# Mutating a minibinder against a phage protein

The target is a phage protein, possibly a single domain of it. The site is a mostly helical surface where nonpolar side chains mix with polar and charged ones.

Target sequence: MNINNLDNDIKKYKQQVALGEALERLEVNPDFRMLIELNYLGTYALDLVYSRTRDMTPDNEIARKIDAVATFKQYLDEVKDNRATATKSLREAEQTREEFYDED

Starting minibinder, 67 residues: MIDRIDKGNLETVIALRLDYFSAEETVDRATETLREHFPGISEEELEEFRELVEEIVEFIEEEEEEQ

Predicted structure:
């Protein structure tokens, strides 16, 4: 066991937990709910799907915007998943670090 | 026209909404928003679209239950 690698891992896990906690605070904010969850990920995205065009020209800009919405949602999901994993890894890493020092 | 709606884009957006709204709200909202964008749509076409969205929702929910 390289104790410096364990300390670096703990720092990484703490950063991932902090990022997820920041997202959690945003998600209880009514302005974030309205602007992001209801509008950008909801109504705005639906309006893109139904955007009218009278010609057969491909609407690549609409597809790019829908992809951007989906990618942003994937990032939010990734932040939540990373927090869940990092929370478990952090507790295990801190337990291992405590046991390392207790052997003395 | 409804024929110009990209089914893949619709599926993507329906999946996004299901994380925040019920299946029933998602179908209702997609259907009513379509009516707003195509005011001349017949009730028959609107019902066909509603059925399509219901199928998409069922497919998505079945995949999530299998995970």
């Amino acid at each position: 066991m390289n104790i410096n690698n364990l300390d670096n891992d703990i720092k990484k896990y703490k950063q991932q937990v902090a990022l997820g906690e920041a997202l959690e605070r945003l998600e209880v904010n009514p302005d974030f709910r309205m602007l992001i969850e209801l509008n950008y990920l909801g109504t705005y995205a639906l309006d893109l799907v139904y955007s009218r065009t009278r010609d057969m020209t491909p609407d690549n800009e609409i597809a790019r915007k829908i992809d951007a919405v989906a990618t942003f949602k994937q990032y939010l999901d990734e932040v939540k998943d990373n927090r869940a994993t990092a929370t478990k890894s952090l507790r295990e890493a801190e337990q291992t670090r405590e046991e390392f020092y207790d052997e003395d | 026209m409804i024929d110009r709606i990209d089914k893949g884009n619709l599926e993507t957006v329906i999946a996004l909404r299901l994380d925040y709204f019920s299946a029933e709200e998602t179908v209702d909202r997609a259907t009513e928003t379509l009516r707003e964008h195509f005011p001349g749509i017949s009730e028959e076409e609107l019902e066909e679209f509603r059925e399509l969205v219901e199928e998409i929702v069922e497919f998505i929910e079945e995949e999530e239950e299998e995970q």

The structures and outcomes below all come from computation and have not been checked by experiment. Each variant is compared with the parent, the best design up to that point. Mutated residues always belong to the binder.

## Val27→Ile

What does Val27→Ile do in the second helix? Predicted affinity is about the same, so the parent stays. Neither side chain makes lasting contact with the target.

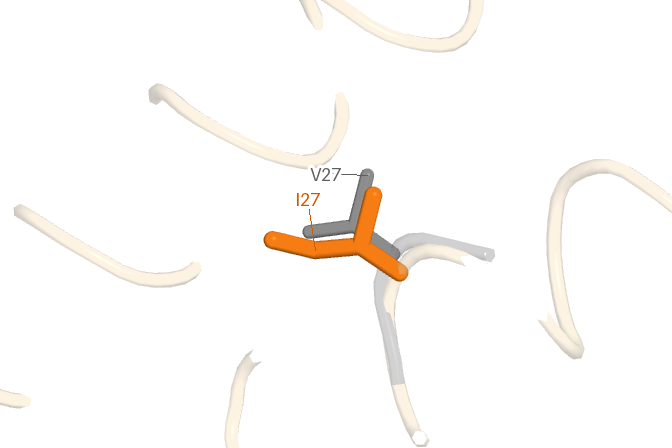
Val27→Ile has no target residue close enough to draw; close-ups show old side chains in gray, new ones in orange and target residues in blue. In every panel, a dashed line is a polar contact in that particular model; the description keeps to bonds found in a majority of the models.

## Arg17→Met

How does Arg17→Met, in the first helix, fare? The variant is a better predicted binder and becomes the parent. Both side chains lie against target Gly42 and Leu46. Methionine probably suits this nonpolar patch because it keeps a flexible chain without bringing a charge.

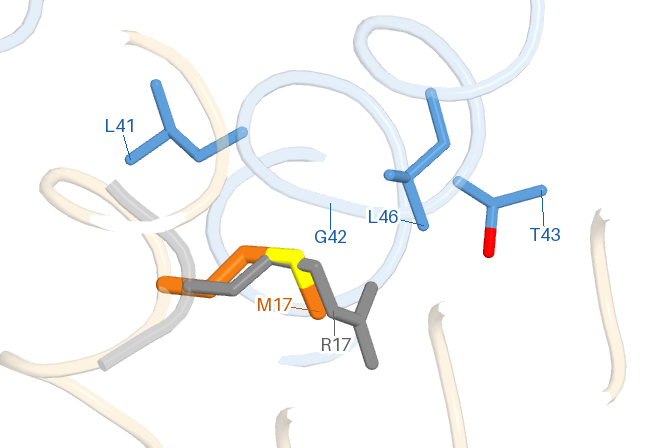
Arg17→Met with target Leu41, Gly42, Thr43 and Leu46.

## Val13→Leu

What follows from Val13→Leu in the first helix? Computed binding drops sharply, and the variant is discarded. Valine nestles against target Ala45, Leu46 and Val49, whereas with leucine the binder cannot be placed reliably. The space may be too tight for a longer side chain.

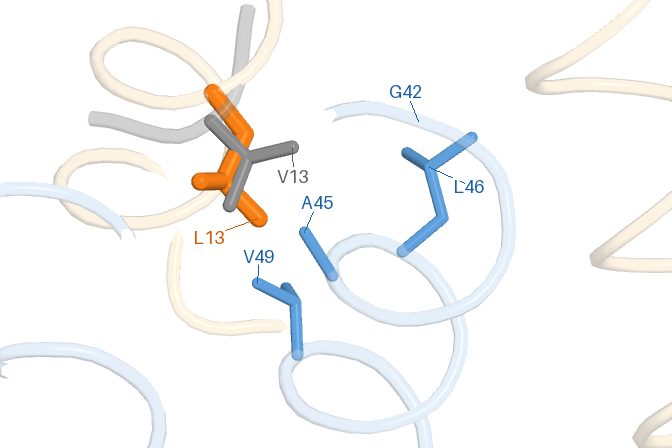
Val13→Leu with target Gly42, Ala45, Leu46 and Val49.

## Phe49→Ser

Does Phe49→Ser, in the third helix, matter? The modelled interaction hardly changes, and the parent stays. Phenylalanine rests on target Tyr50 and serine only grazes it, so this contact appears dispensable.

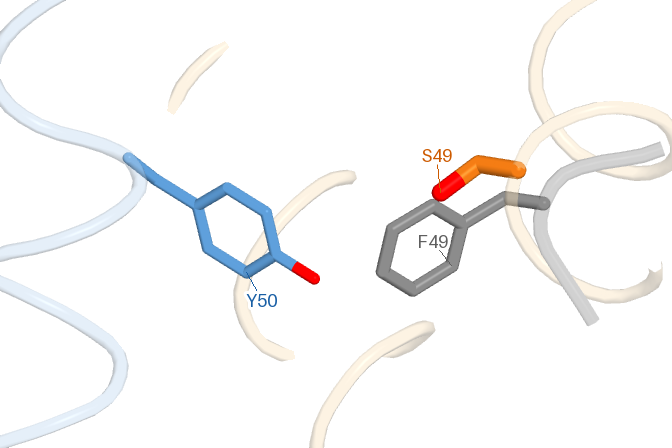
Phe49→Ser beside target Tyr50.

## His37→Tyr

What happens with His37→Tyr in the second helix? Predicted affinity is far lower, so tyrosine is dropped. Histidine lies against target Tyr50, hydrogen-bonds to its backbone and makes a backbone hydrogen bond with target Arg54. The variant has no dependable bound position, perhaps because the larger ring crowds this polar spot.

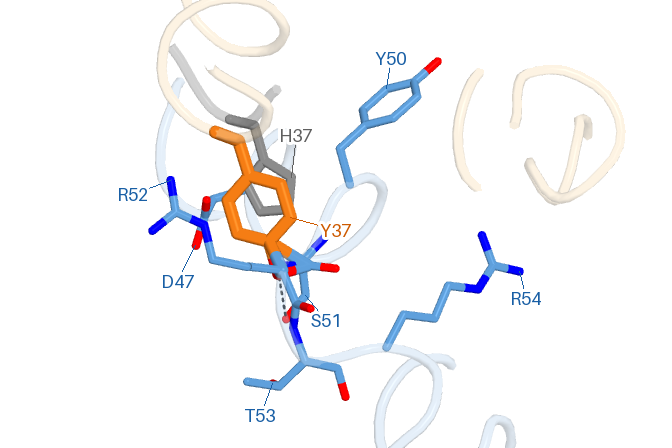
His37→Tyr with target Asp47, Tyr50 and Arg54 among its neighbors.

## Val13→Leu and Phe49→Leu

How do Val13→Leu and Phe49→Leu behave together? They give a much poorer predicted binder, which is set aside. The parent's contacts with target Ala45, Leu46, Val49 and Tyr50 give way to an uncertain placement. Leu13 is the likely cause, since it does similar damage alone.

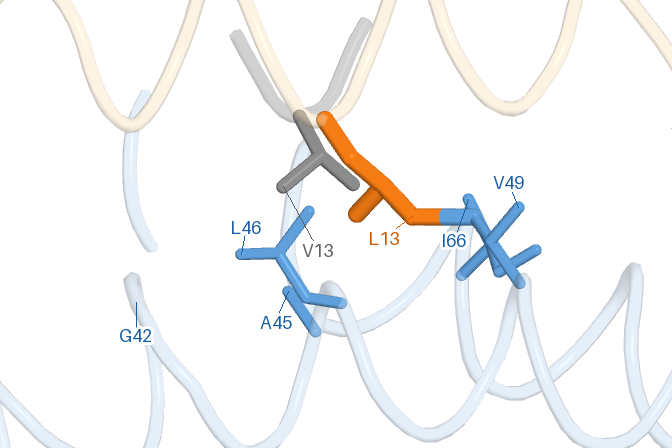
Val13→Leu with target Gly42, Ala45, Leu46, Val49 and Ile66.

## Met17→Trp

What comes of Met17→Trp in the first helix? The modelled interaction gets much weaker, and methionine stays. Its fit against target Gly42 and Leu46 is replaced by no clear binding arrangement. This patch accommodates the flexible chains of arginine and methionine, but apparently not a rigid double ring.

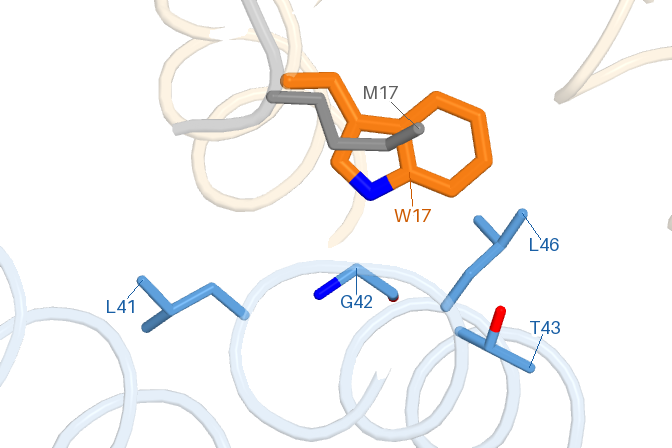
Met17→Trp with target Leu41, Gly42, Thr43 and Leu46.

## Arg29→Tyr and Ala30→Phe

What is the effect of Arg29→Tyr with Ala30→Phe in the second helix? Computed binding goes down steeply, and neither is kept. In the parent, Arg29 brushes target Leu38 and Leu46, while Ala30 makes a backbone hydrogen bond with target Tyr50. The variant finds no convincing position. Crowding is plausible, though either ring could be responsible.

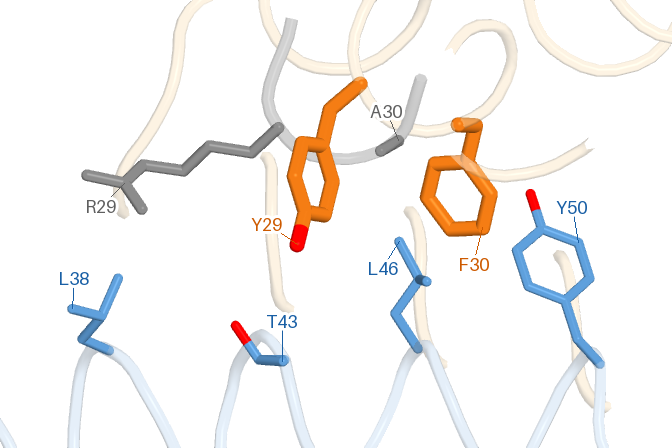
Arg29→Tyr and Ala30→Phe with target Leu38, Thr43, Leu46 and Tyr50.

## Thr33→Ile and His37→Asn

Where do Thr33→Ile and His37→Asn, also in the second helix, lead? Predicted affinity is higher, and both are carried forward. Ile33 keeps threonine's contacts with target Leu46 and Tyr50 and adds Thr43. Asn37 still touches target Tyr50, but hydrogen-bonds to target Asp47 in place of histidine's bonds with Tyr50 and Arg54. Binder Arg29 and Ala30 also settle against target Leu38 and Leu46, respectively.

Fuller nonpolar packing and a compact polar amide could each help, but their contributions cannot be separated.

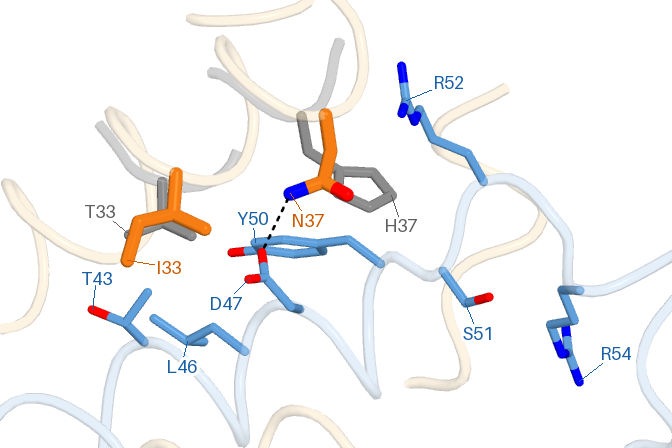
Thr33→Ile and His37→Asn with target residues including Thr43, Leu46, Asp47 and Tyr50.

## Arg4→His

Does Arg4→His, in the N-terminal loop, make a difference? Computed binding holds about level, and the parent stays. Arginine has no persistent target contact here, while histidine makes a backbone hydrogen bond with target Arg52 that seems to add little.

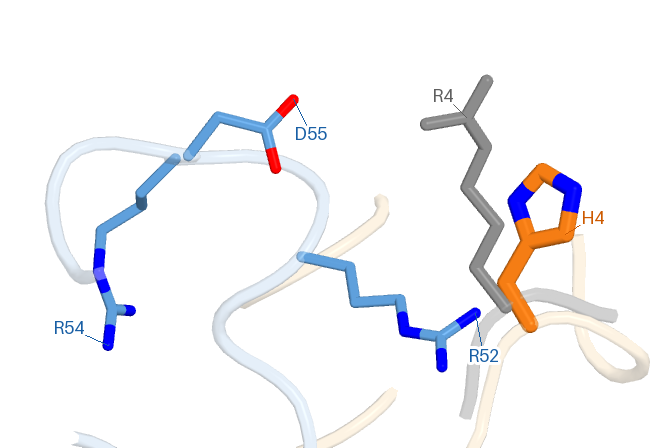
Arg4→His with target Arg52, Arg54 and Asp55.

## Leu16→Ile

How does the first helix respond to Leu16→Ile? The modelled interaction gets stronger, making this variant the parent. Leucine touches target Ala70 and Lys73; isoleucine touches Leu41 and Lys73. Branching nearer the backbone may fit better against target Leu41. The contacts explain this only partly, since binder Leu10 and Val13 lose target Val49, and binder Ala30 loses target Leu46.

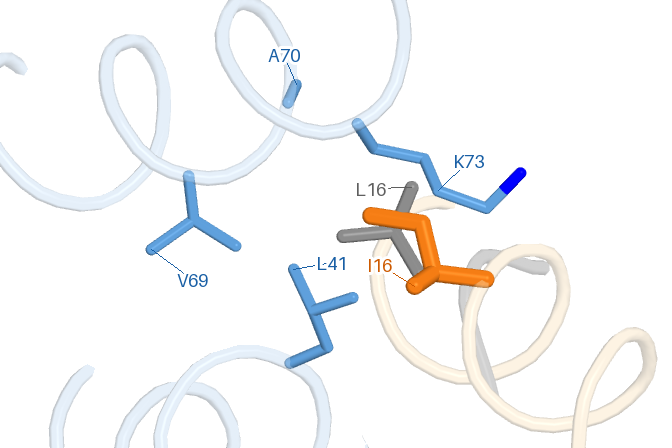
Leu16→Ile with target Leu41, Val69, Ala70 and Lys73.

## Leu10→Asp and Phe38→Tyr

What about Leu10→Asp in the first helix, with Phe38→Tyr in a loop? The variant is a far poorer predicted binder and is dropped. In the parent, Leu10 skims target Leu46, Val49 and Tyr50, and Phe38 leans on target Arg54. After mutation, the binder's placement is unresolved. A charge beside that nonpolar patch could be costly, but the added hydroxyl cannot be ruled out.

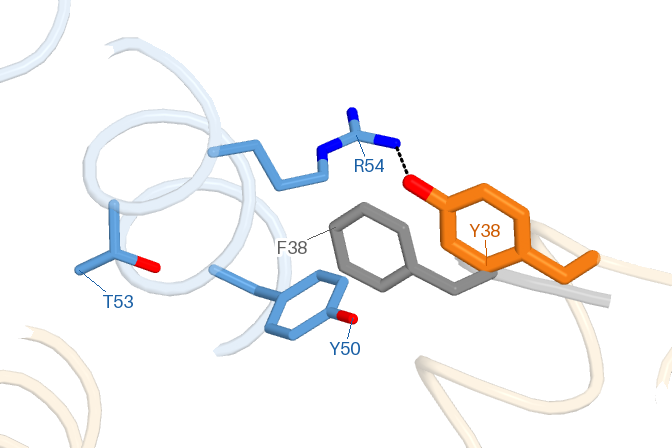
Phe38→Tyr with target Tyr50, Thr53 and Arg54.

## Arg4→Glu

What does reversing the loop's charge with Arg4→Glu do? Predicted affinity barely moves, so arginine stays. In this parent it touches target Thr53 and makes a backbone hydrogen bond with it. Glutamate retains only the bond, which plausibly depends little on the side chain.

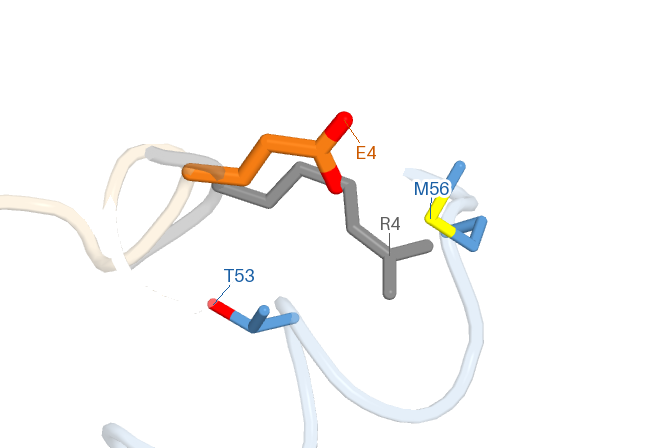
Arg4→Glu with target Thr53 and Met56.

## Leu34→Phe

How does Leu34→Phe play out in the second helix? The variant is a comparable predicted binder and is not adopted. Both side chains meet target Tyr50, and binder Phe38 now reaches it too, without evident benefit.

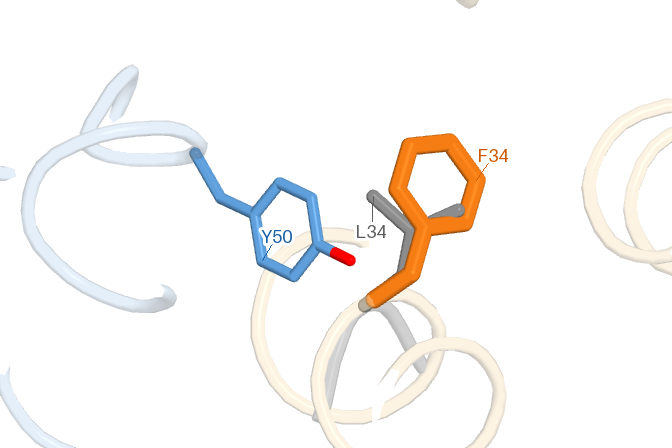
Leu34→Phe beside target Tyr50.

## Arg29→Ser and Ile33→Asp

What results from Arg29→Ser with Ile33→Asp in the second helix? Computed binding falls a long way, and the parent stays. Arg29 touches target Leu38 and hydrogen-bonds to Thr43, while Ile33 covers target Thr43, Leu46 and Tyr50. Neither replacement holds a contact, and binder Met17 loses target Gly42. Serine may be too short and aspartate too polar, though neither is tested alone.

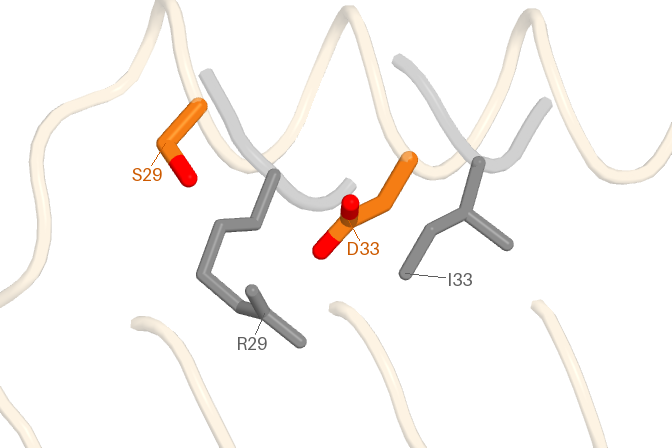
Arg29→Ser and Ile33→Asp, with the old binder laid onto the new pose and no target residue near enough to draw.

## Phe38→Leu

Does Phe38→Leu in the loop change anything? The modelled interaction is about as strong as before, so phenylalanine stays. The side chain trades target Arg54 for Thr53, and binder Leu10 and Val13 regain target Val49. An aromatic ring seems optional here.

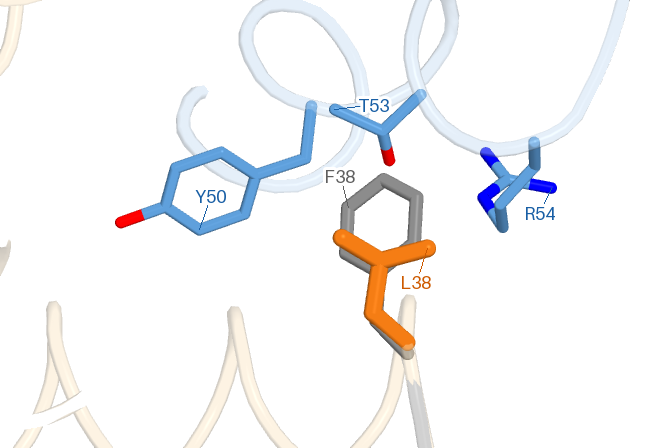
Phe38→Leu with target Tyr50, Thr53 and Arg54.

## Ile60→Val

What does Ile60→Val do in the third helix? Predicted affinity is essentially unchanged, and the parent stays. Neither residue steadily engages the target.

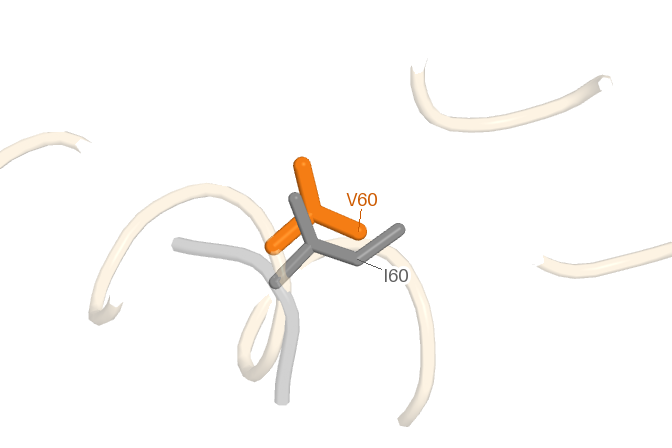
Ile60→Val, with no target residue within drawing range.

## Phe21→Trp and Leu34→Ala

How does Phe21→Trp in a loop combine with Leu34→Ala in the second helix? Computed binding is much the same, and neither is kept. Position 21 still meets target Leu38, and position 34 target Tyr50. Binder Asn37 gains a backbone hydrogen bond with target Arg54, and binder Phe38 reaches target Tyr50. Both positions may tolerate size changes, although opposing effects could cancel.

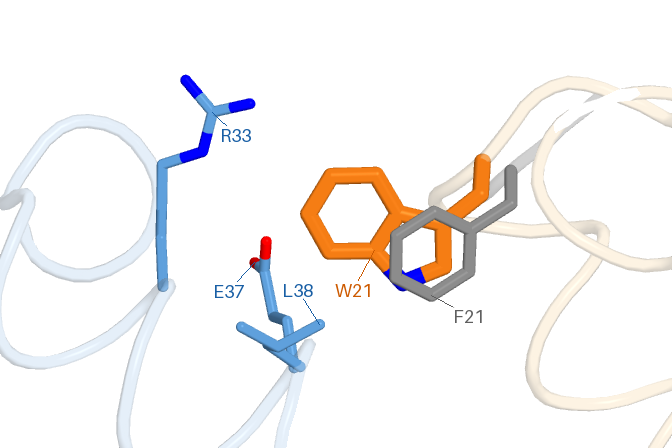
Phe21→Trp with target Arg33, Glu37 and Leu38.

## What this target wants

The best design carries Leu16→Ile, Arg17→Met, Thr33→Ile and His37→Asn. It is a far better predicted binder than the start, with a confidently modelled interface.

Final sequence: MIDRIDKGNLETVIAIMLDYFSAEETVDRATEILRENFPGISEEELEEFRELVEEIVEFIEEEEEEQ

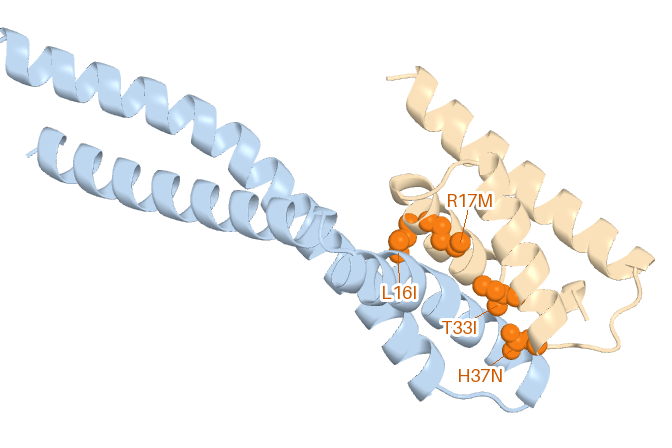
The final complex, with the target pale blue, the binder pale orange and side chains that differ from the start as orange spheres.

The binder's first two helices carry most of the interface. In the first, the predictions favor closely fitted nonpolar side chains: small Val13 on target Ala45 and Leu46, branched Ile16 on target Leu41 and Lys73, and flexible Met17 on target Gly42 and Leu46. Binder Asp19, which forms a salt bridge with target Lys73, and Tyr20 also contribute contacts but are never varied.

In the second helix, the predictions favor nonpolar Ile33, over target Thr43, Leu46 and Tyr50, together with compact, polar Asn37, which hydrogen-bonds to target Asp47 and Arg54. Binder Arg29 reaches target Leu38 and Thr43, with small Ala30 alongside. Positions 4, 27, 34, 38, 49 and 60 each accept a substitution with little predicted effect.

The predictions argue against leucine at binder position 13, tryptophan at 17 and tyrosine at 37, all probably too bulky. On the less direct evidence of paired mutations, they also disfavor aromatic rings at 29 and 30 together, and aspartate at 10 or 33, next to the nonpolar surface around target Leu46.